# Reading a nanobody interface through its substitutions

The target is a tail protein from Alphaproteobacteria, possibly a single domain of it: MITPGRLDLTVQRWSPFDYTIQLPVGIDFTGATAAMQARLYRDAPGEPILSLVNASSAGQGLSFTTETTDDIATSFLRIRINETTAEAILLNAGKAGADVVLAYDIHITGGGFAKTRWYEGALIVRAGATQ

The starting binder is a nanobody of 121 residues: QVQLQESGGGLVQPGGSLRLSCAASGRTSSNDQTSWFRQAPGKEREFVAVASNEAGFKFYADSVQGRFTVSRDDAKNTVYLQMNSLKPEDTAVYYCAISWLVGRTKSRIYWGQGTQVTVSS

In silico complex, binder last:
């Protein structure tokens, strides 16, 4: 059984988000699929406030790369969120001027595993002044 | 320029326990992870366990789940592998490795020299 890693992420409004996770060394996630959703609270009904799926490394979404050294694979999960998407989050969920704190997790299918929650935490969307 | 030193291996009877240590010297990253691998004679190196520093993430191979526990002592820059209820099939050279992200798609990986664990009646 896998206990998800706790990872809080901070998105600055009015700028894009680009974050890379080093996945566990020795597990090859080449070709994996992933989904990340953020909601007001765990199991909140309806549409998620943020929904990311696999995308090219040039676009918004989730992308995997893998390197191999000494026959050991290490995969990386890149998370990209456009600034316009982060702007929409405040319009949907927050008070004016306040940070929005969402619950998120990441499901990955791959690396020899069925769909599994590998990471979870807070997705903090911080308000800003320069737009 | 990280050097790793494993210790704690040895000969133990089935059902016994050992605690392996992986001490790191040199500069690492606050977002590093430490993994344990093992290699038995004539077999490929296999994953045993991993502990992530930042996320607190821990993961174990099915063959050791519930018997092995990984822990960290950040003050000593040391990761431990507590091995309980040892079986003859756990006999192997155990290696630790420390790794962290460099840039966005590369990792730095450092390996220890290995420590022998032998489980025999």
């Amino acid at each position: 059984m896998i206990t998800p890693g706790r990872l809080d992420l901070t998105v600055q409004r009015w700028s894009p988000f680009d974050y890379t996770i080093q996945l566990p060394v020795g597990i090859d996630f080449t070709g994996a699929t992933a989904a990340m959703q953020a909601r007001l609270y765990r199991d909140a009904p309806g549409e998620p406030i943020l929904s990311l799926v696999n995308a090219s490394s040039a676009g918004q979404g989730l992308s995997f790369t893998t390197e191999t050294t000494d026959d050991i694979a290490t995969s990386f999960l890149r998370i990209r969120i456009n600034e316009t998407t982060a702007e929409a989050i405040l319009l949907n969920a927050g008070k004016a001027g306040a940070d929005v704190v969402l619950a998120y997790d990441i499901h990955i299918t791959g690396g020899g595993f069925a769909k599994t929650r590998w990471y979870e935490g807070a997705l903090i969307v911080r308000a800003g002044a320069t737009q | 320029q990280v050097q790793l030193q494993e210790s704690g291996g040895g000969l133990v009877q089935p059902g016994g326990s050992l605690r392996l240590s992986c001490a790191a010297s040199g500069r690492t990253s606050s977002n590093d992870q430490t993994s344990w691998f093992r290699q038995a004679p004539g077999k490929e190196r296999e994953f045993v366990a991993v502990a992530s520093n930042e996320a607190g993430f821990k993961f174990y191979a099915d063959s050791v789940q519930g018997r092995f526990t990984v822990s960290r002592d950040d003050a000593k820059n040391t990761v431990y592998l507590q091995m309980n209820s040892l079986k003859p099939e756990d006999t192997a050279v155990y290696y630790c490795a420390i790794s962290w992200l460099v840039g966005r798609t590369k990792s730095r990986i450092y390996w220890g020299q290995g420590t022998q664990v032998t489980v025999s009646s």

The site combines target strands, carrying Thr20, Gln22, Glu67, Phe76 and Trp118, with loops at the N-terminus and around Pro24 and Val25. The binder's CDR1 lies along target residues 22 to 25, CDR2 meets the N-terminal region, and CDR3 crosses the strands. Numbering is sequential along each chain and follows no antibody scheme.

All structures and binding outcomes here are computed, and none is measured. Each design makes substitutions in the incumbent, the best binder so far, and is compared with it.

## 1. Position 100

What happens when we change tryptophan 100 to phenylalanine in CDR3?

Prediction: Computed binding goes down. Either ring only grazes target Gln22, but binder Gln33 loses its hydrogen bond to that side chain, and contacts with target Gly5 and Gly26 disappear. The larger ring may support the interface indirectly.

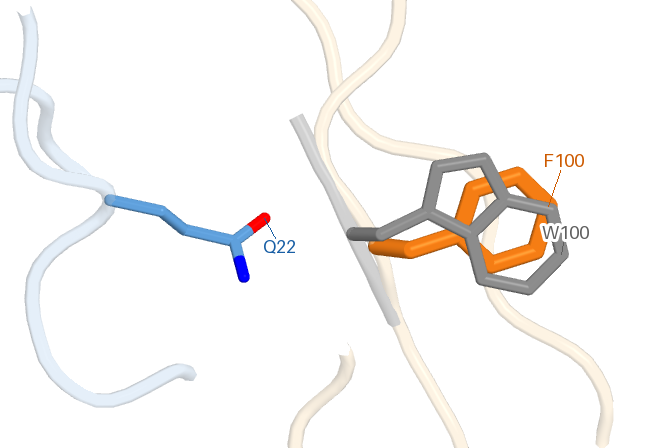
Tryptophan 100 to phenylalanine near target Gln22, with the old side chain gray, the new one orange and target residues blue. Only one of the repeated predictions is pictured each time, with dashes for its possible hydrogen bonds; some don't hold up in repeat predictions, and the text doesn't count them.

## 2. Position 52

How does serine 52 to glutamine fare in CDR2?

Prediction: Computed binding goes up, making this design the incumbent. Serine has no lasting contact, whereas glutamine hydrogen-bonds to the target's Gln22 backbone and Tyr119. Its longer side chain apparently brings a polar group within reach of both.

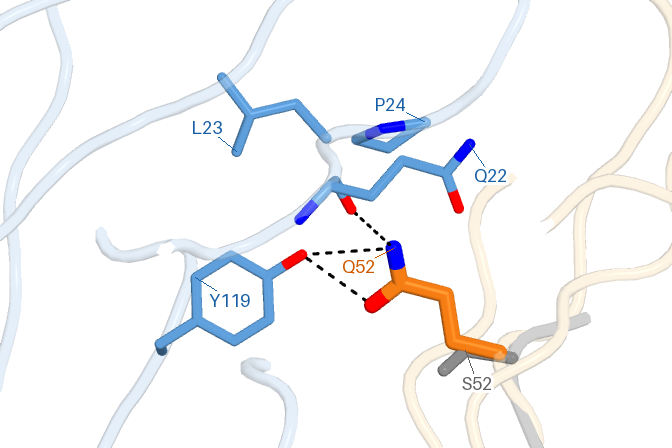
Serine 52 to glutamine, with target Gln22, Leu23, Pro24 and Tyr119.

## 3. Position 99

What follows from serine 99 to glycine in CDR3?

Prediction: Computed binding goes down sharply. Serine hydrogen-bonds to target Gln22, a bond that glycine has no side chain to make. Added loop flexibility may also matter, but the modelled pose is too uncertain to show the new contacts.

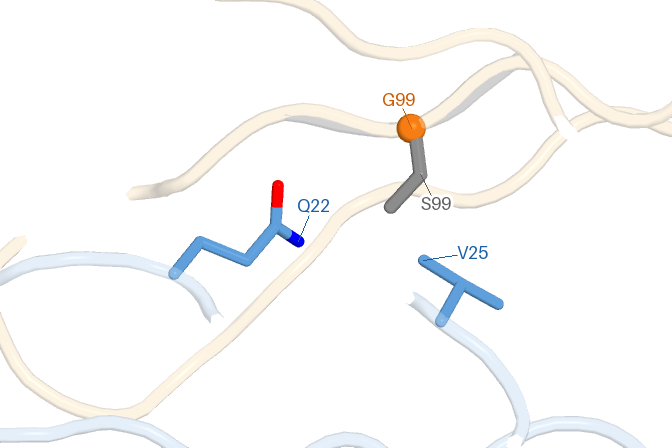
Serine 99 to glycine beside target Gln22 and Val25.

## 4. Positions 52 and 105

What if we combine glutamine 52 to asparagine with threonine 105 to methionine?

Prediction: Down goes computed binding, by a wide margin. Asparagine, one carbon shorter, loses the hydrogen bonds to target Gln22 and Tyr119. Methionine in CDR3 rests against target Thr65, as threonine does. Lost reach is a plausible cause, though the substitutions cannot be separated.

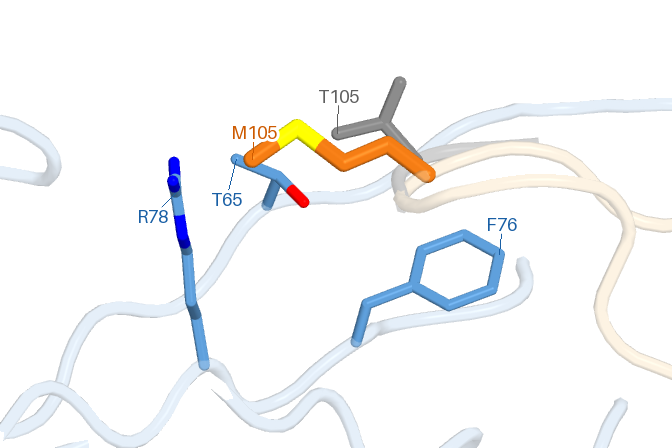
Threonine 105 to methionine, with target Thr65, Phe76 and Arg78.

## 5. Position 101

Where does leucine 101 to phenylalanine take us?

Prediction: Computed binding goes down steeply. The ring keeps leucine's contacts with target Thr20 and Phe76 and adds Gln22. However, binder Arg104 and Thr105 lose their packing against target Arg78 and Thr65, and binder Arg45 loses a hydrogen bond to the target's Asp70 backbone. The extra bulk may displace CDR3.

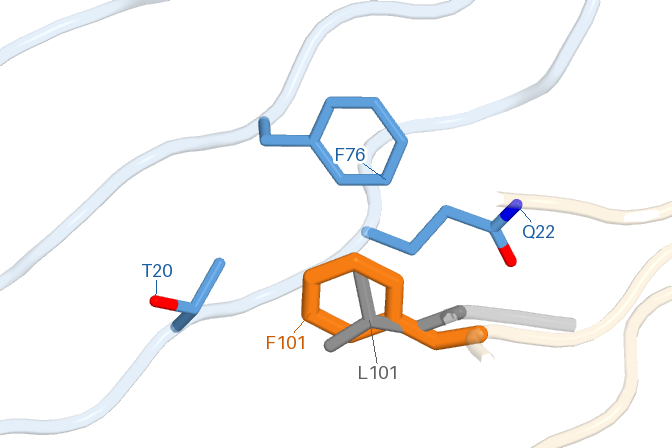
Leucine 101 to phenylalanine among target Thr20, Gln22 and Phe76.

## 6. Positions 99 and 107

What comes of serine 99 to threonine together with serine 107 to threonine?

Prediction: The pair sends computed binding far down. Binder Thr99 touches target Val25 instead of hydrogen-bonding to Gln22. Binder Thr107 retains the backbone bond to target Glu67 but loses the side-chain bond and the Phe76 contact. Threonine's extra methyl group may misalign either position, or both.

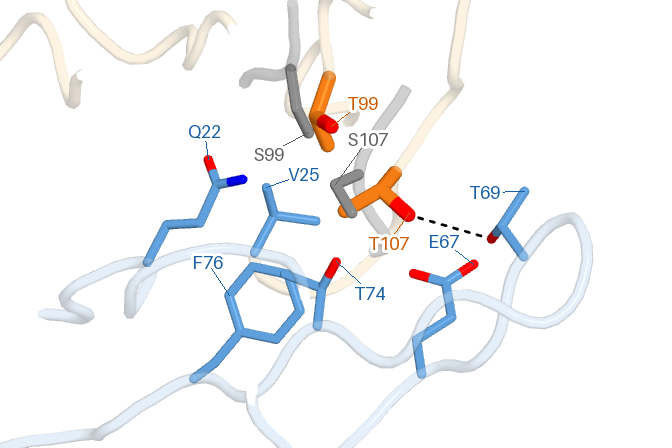
Serine 99 to threonine and serine 107 to threonine, with target Gln22, Val25, Glu67 and Phe76.

## 7. Positions 100 and 101

How about tryptophan 100 to histidine plus leucine 101 to isoleucine?

Prediction: Computed binding goes a long way down. Histidine skims target Gln22, like tryptophan, while isoleucine holds target Phe76 but releases Thr20. Binder Gln33 also loses its packing against target Pro24 and Val25. The smaller ring or the shifted branch could be responsible.

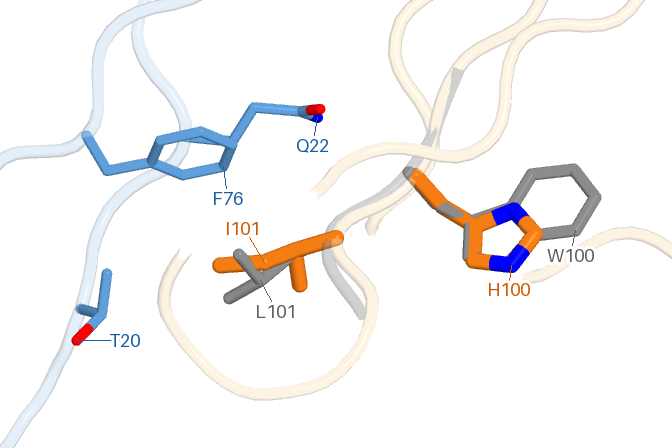
Tryptophan 100 to histidine and leucine 101 to isoleucine, with target Thr20, Gln22 and Phe76.

## 8. Position 52

What does glutamine 52 to leucine do?

Prediction: It takes computed binding down. Leucine merely brushes target Gln22 and Tyr119, and its hydrocarbon side chain cannot replace glutamine's hydrogen bonds. Alongside serine and asparagine, this suggests that the position needs both length and polarity.

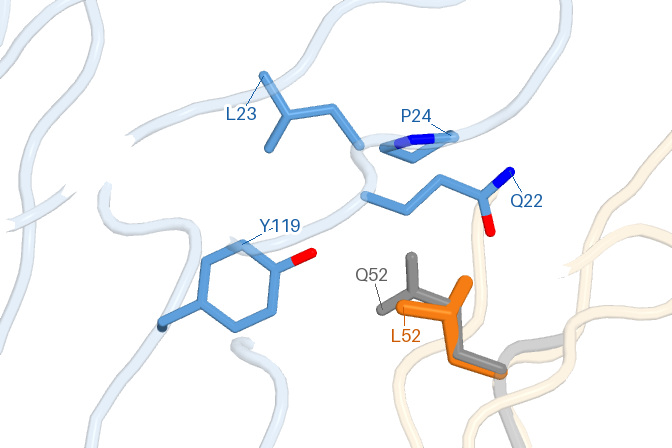
Glutamine 52 to leucine, with target Gln22, Leu23, Pro24 and Tyr119.

## 9. Position 57

Which way does phenylalanine 57 to histidine move things in CDR2?

Prediction: Computed binding goes down. Phenylalanine nestles among target Ile2, Gly5, Pro24 and Trp118. Histidine gains a hydrogen bond to the target's Thr3 backbone but gives up Ile2 and Pro24. A polar ring seems a poor trade in these largely nonpolar surroundings.

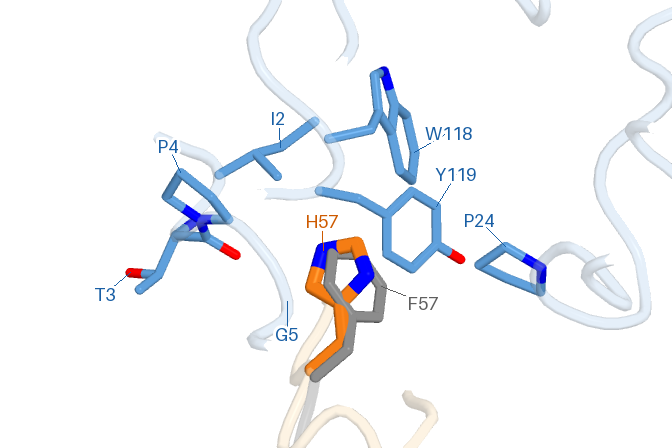
Phenylalanine 57 to histidine, with target Ile2, Thr3, Gly5, Pro24 and Trp118.

## 10. Positions 57 and 107

And phenylalanine 57 to histidine paired with serine 107 to histidine?

Prediction: Here computed binding goes down heavily. Binder His57 bonds to the backbone of target Thr3 and Gly5. Binder His107 bonds to target Thr69 and Thr74 but loses the hydrogen bonds to Glu67, including the backbone one. Since His57 alone costs less, the bulky ring at 107 probably adds to the penalty.

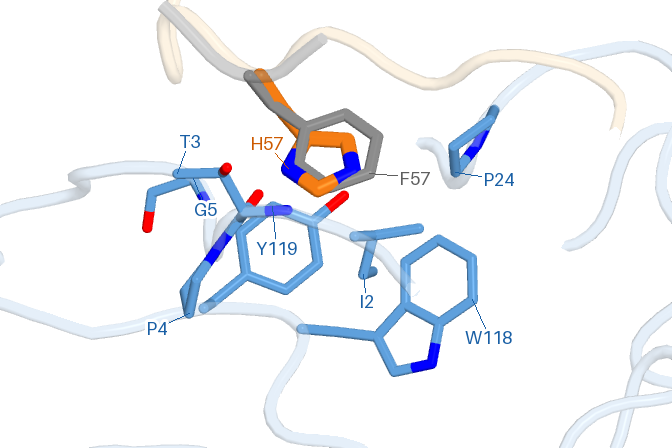
Phenylalanine 57 to histidine, with target Ile2, Thr3, Pro4, Gly5 and Trp118.

## 11. Position 99

What is the effect of serine 99 to phenylalanine?

Prediction: Computed binding goes down. The ring leans on target Val25 and Ile72, while serine's hydrogen bond to Gln22 is lost. Glycine and threonine do not supply that bond either, which suggests that it matters more than added hydrophobic contact.

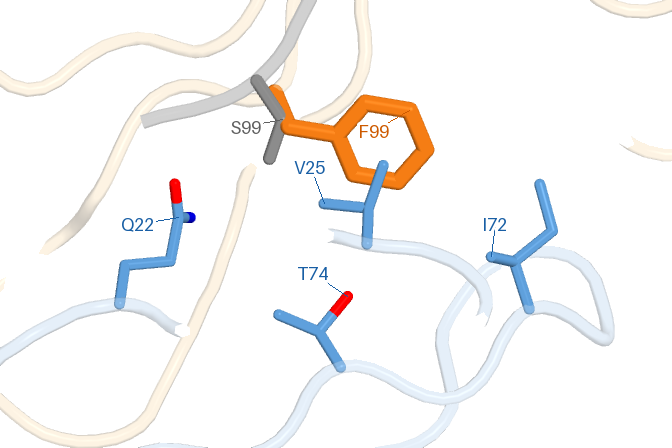
Serine 99 to phenylalanine, with target Gln22, Val25, Ile72 and Thr74.

## 12. Positions 29 and 52

What should we expect from serine 29 to proline with glutamine 52 to alanine?

Prediction: Together they bring computed binding down. Position 29, in CDR1, has no persistent target contact with either residue. Alanine forfeits the hydrogen bonds to target Gln22 and Tyr119, the likelier explanation, although proline could also alter its loop.

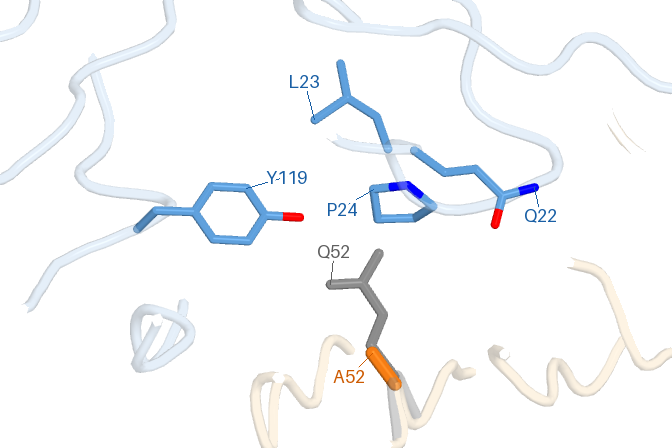
Glutamine 52 to alanine, with target Gln22, Leu23, Pro24 and Tyr119.

## 13. Position 104

How does arginine 104 to leucine play out in CDR3?

Prediction: Computed binding holds about level, and the incumbent stays. Arginine forms a salt bridge with target Asp18 but also sits near the positive target Arg78. Leucine has neither interaction and only faint contact with the site. Attraction and repulsion may roughly cancel here.

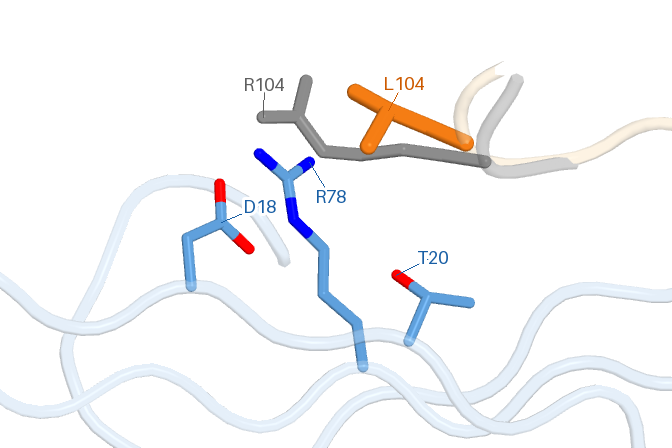
Arginine 104 to leucine, with target Asp18, Thr20 and Arg78.

## 14. Positions 105 and 107

What happens with threonine 105 to glycine and serine 107 to alanine?

Prediction: Computed binding goes up, and both substitutions join the incumbent. Glycine reduces the contact with target Thr65 to a light touch. Alanine loses the side-chain bond to target Glu67 but keeps the backbone bond and the Phe76 contact. These contacts do not explain the gain. Smaller residues may let CDR3 settle more easily, but neither can be credited alone.

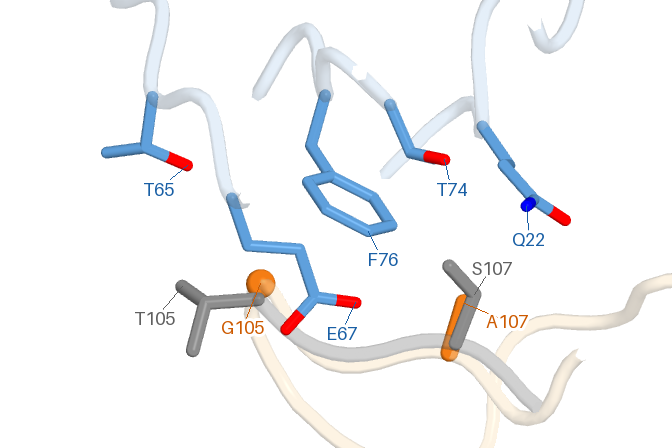
Threonine 105 to glycine and serine 107 to alanine, with target Thr65, Glu67 and Phe76.

## 15. Positions 54 and 57

How does CDR2 take glutamate 54 to tyrosine plus phenylalanine 57 to tyrosine?

Prediction: Computed binding goes down. Binder Tyr54 exchanges glutamate's contact with target Leu7 for a hydrogen bond to the Gln22 backbone. Binder Tyr57 keeps phenylalanine's partners and adds target Thr3 and Pro4. The added contacts leave the decline unexplained, though crowding or a buried hydroxyl could contribute.

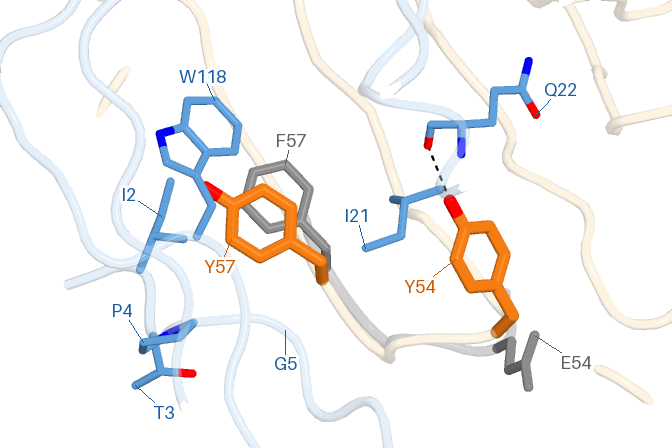
Glutamate 54 to tyrosine and phenylalanine 57 to tyrosine, with target Thr3, Pro4, Gln22 and Trp118.

## 16. Position 106

What results from lysine 106 to glutamine in CDR3?

Prediction: Computed binding is essentially unchanged, so lysine remains. Both residues lie at the fringe of target Glu67 and Phe76. The positive charge apparently contributes little, despite the nearby acid.

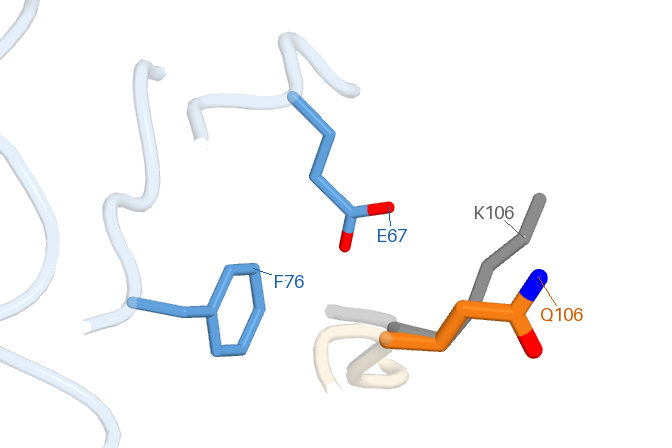
Lysine 106 to glutamine near target Glu67 and Phe76.

## 17. Position 57

What about phenylalanine 57 to leucine?

Prediction: Up goes computed binding, and this design becomes the incumbent. Leucine keeps target Ile2, Gly5 and Trp118 while trading Pro24 for Tyr119. Binder Lys58 gains a backbone-to-backbone hydrogen bond with target Thr3, and binder Phe37 and Phe47 meet target Val25 and Ile27, respectively. A smaller side chain that remains nonpolar, unlike histidine, may let the surfaces fit more closely.

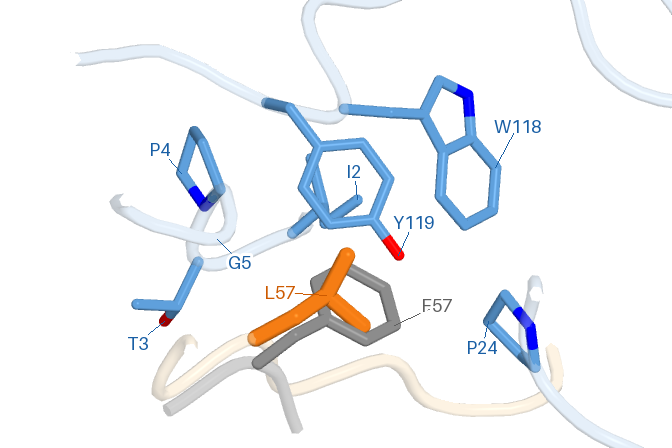
Phenylalanine 57 to leucine, with target Ile2, Gly5, Pro24, Trp118 and Tyr119.

## 18. Position 106

Where does lysine 106 to arginine leave us?

Prediction: Computed binding stays much the same, and the incumbent stands. Arginine, like lysine, only brushes target Glu67 and Phe76, while binder Phe47 loses contact with target Ile27. As with glutamine, this side chain seems too peripheral to matter much.

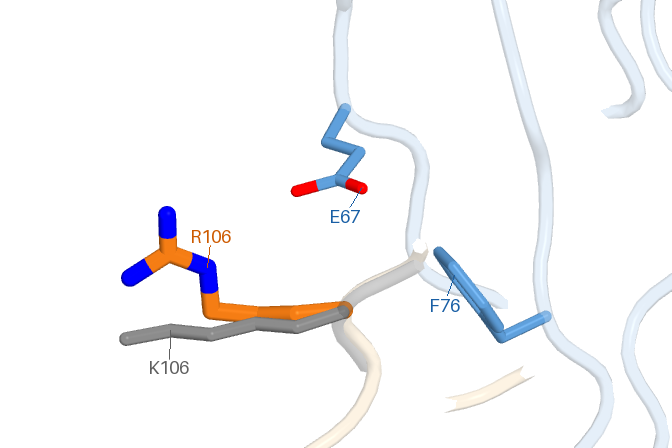
Lysine 106 to arginine near target Glu67 and Phe76.

## The best design

Design 17 is the best overall, with computed binding far above the start and a confidently predicted interface. It carries serine 52 to glutamine, phenylalanine 57 to leucine, threonine 105 to glycine and serine 107 to alanine.

Its sequence is: QVQLQESGGGLVQPGGSLRLSCAASGRTSSNDQTSWFRQAPGKEREFVAVAQNEAGLKFYADSVQGRFTVSRDDAKNTVYLQMNSLKPEDTAVYYCAISWLVGRGKARIYWGQGTQVTVSS

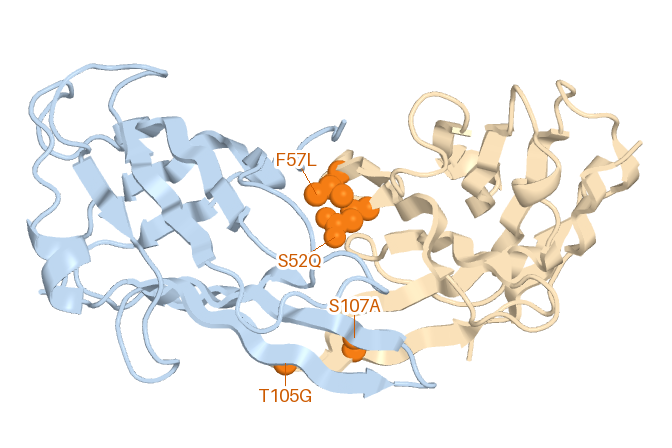
The final complex, with the target pale blue, the binder pale orange and side chains that differ from the start as orange spheres.

## What this target wants

The predictions favor well-placed hydrogen bonds around target Gln22. Binder Gln33 and the small Ser99 bond to its side chain, while the long, polar Gln52 reaches its backbone and target Tyr119.

Around this polar center, they favor nonpolar side chains of fitting size: binder Leu57 against target Ile2 and Trp118, and binder Leu101 against target Thr20 and Phe76. Binder Phe37, Phe59 and Trp111, never varied here, cover further hydrophobic surface. In CDR3, the predictions favor keeping Trp100 and pairing Gly105 with Ala107, preserving the backbone bond to target Glu67. Charge at binder positions 104 and 106 appears dispensable.

They argue against shorter or nonpolar residues at binder position 52, a polar ring at 57, replacing Ser99, and bulky rings at 101 or 107. Extra contacts alone do not reliably raise computed binding, especially when they displace existing ones.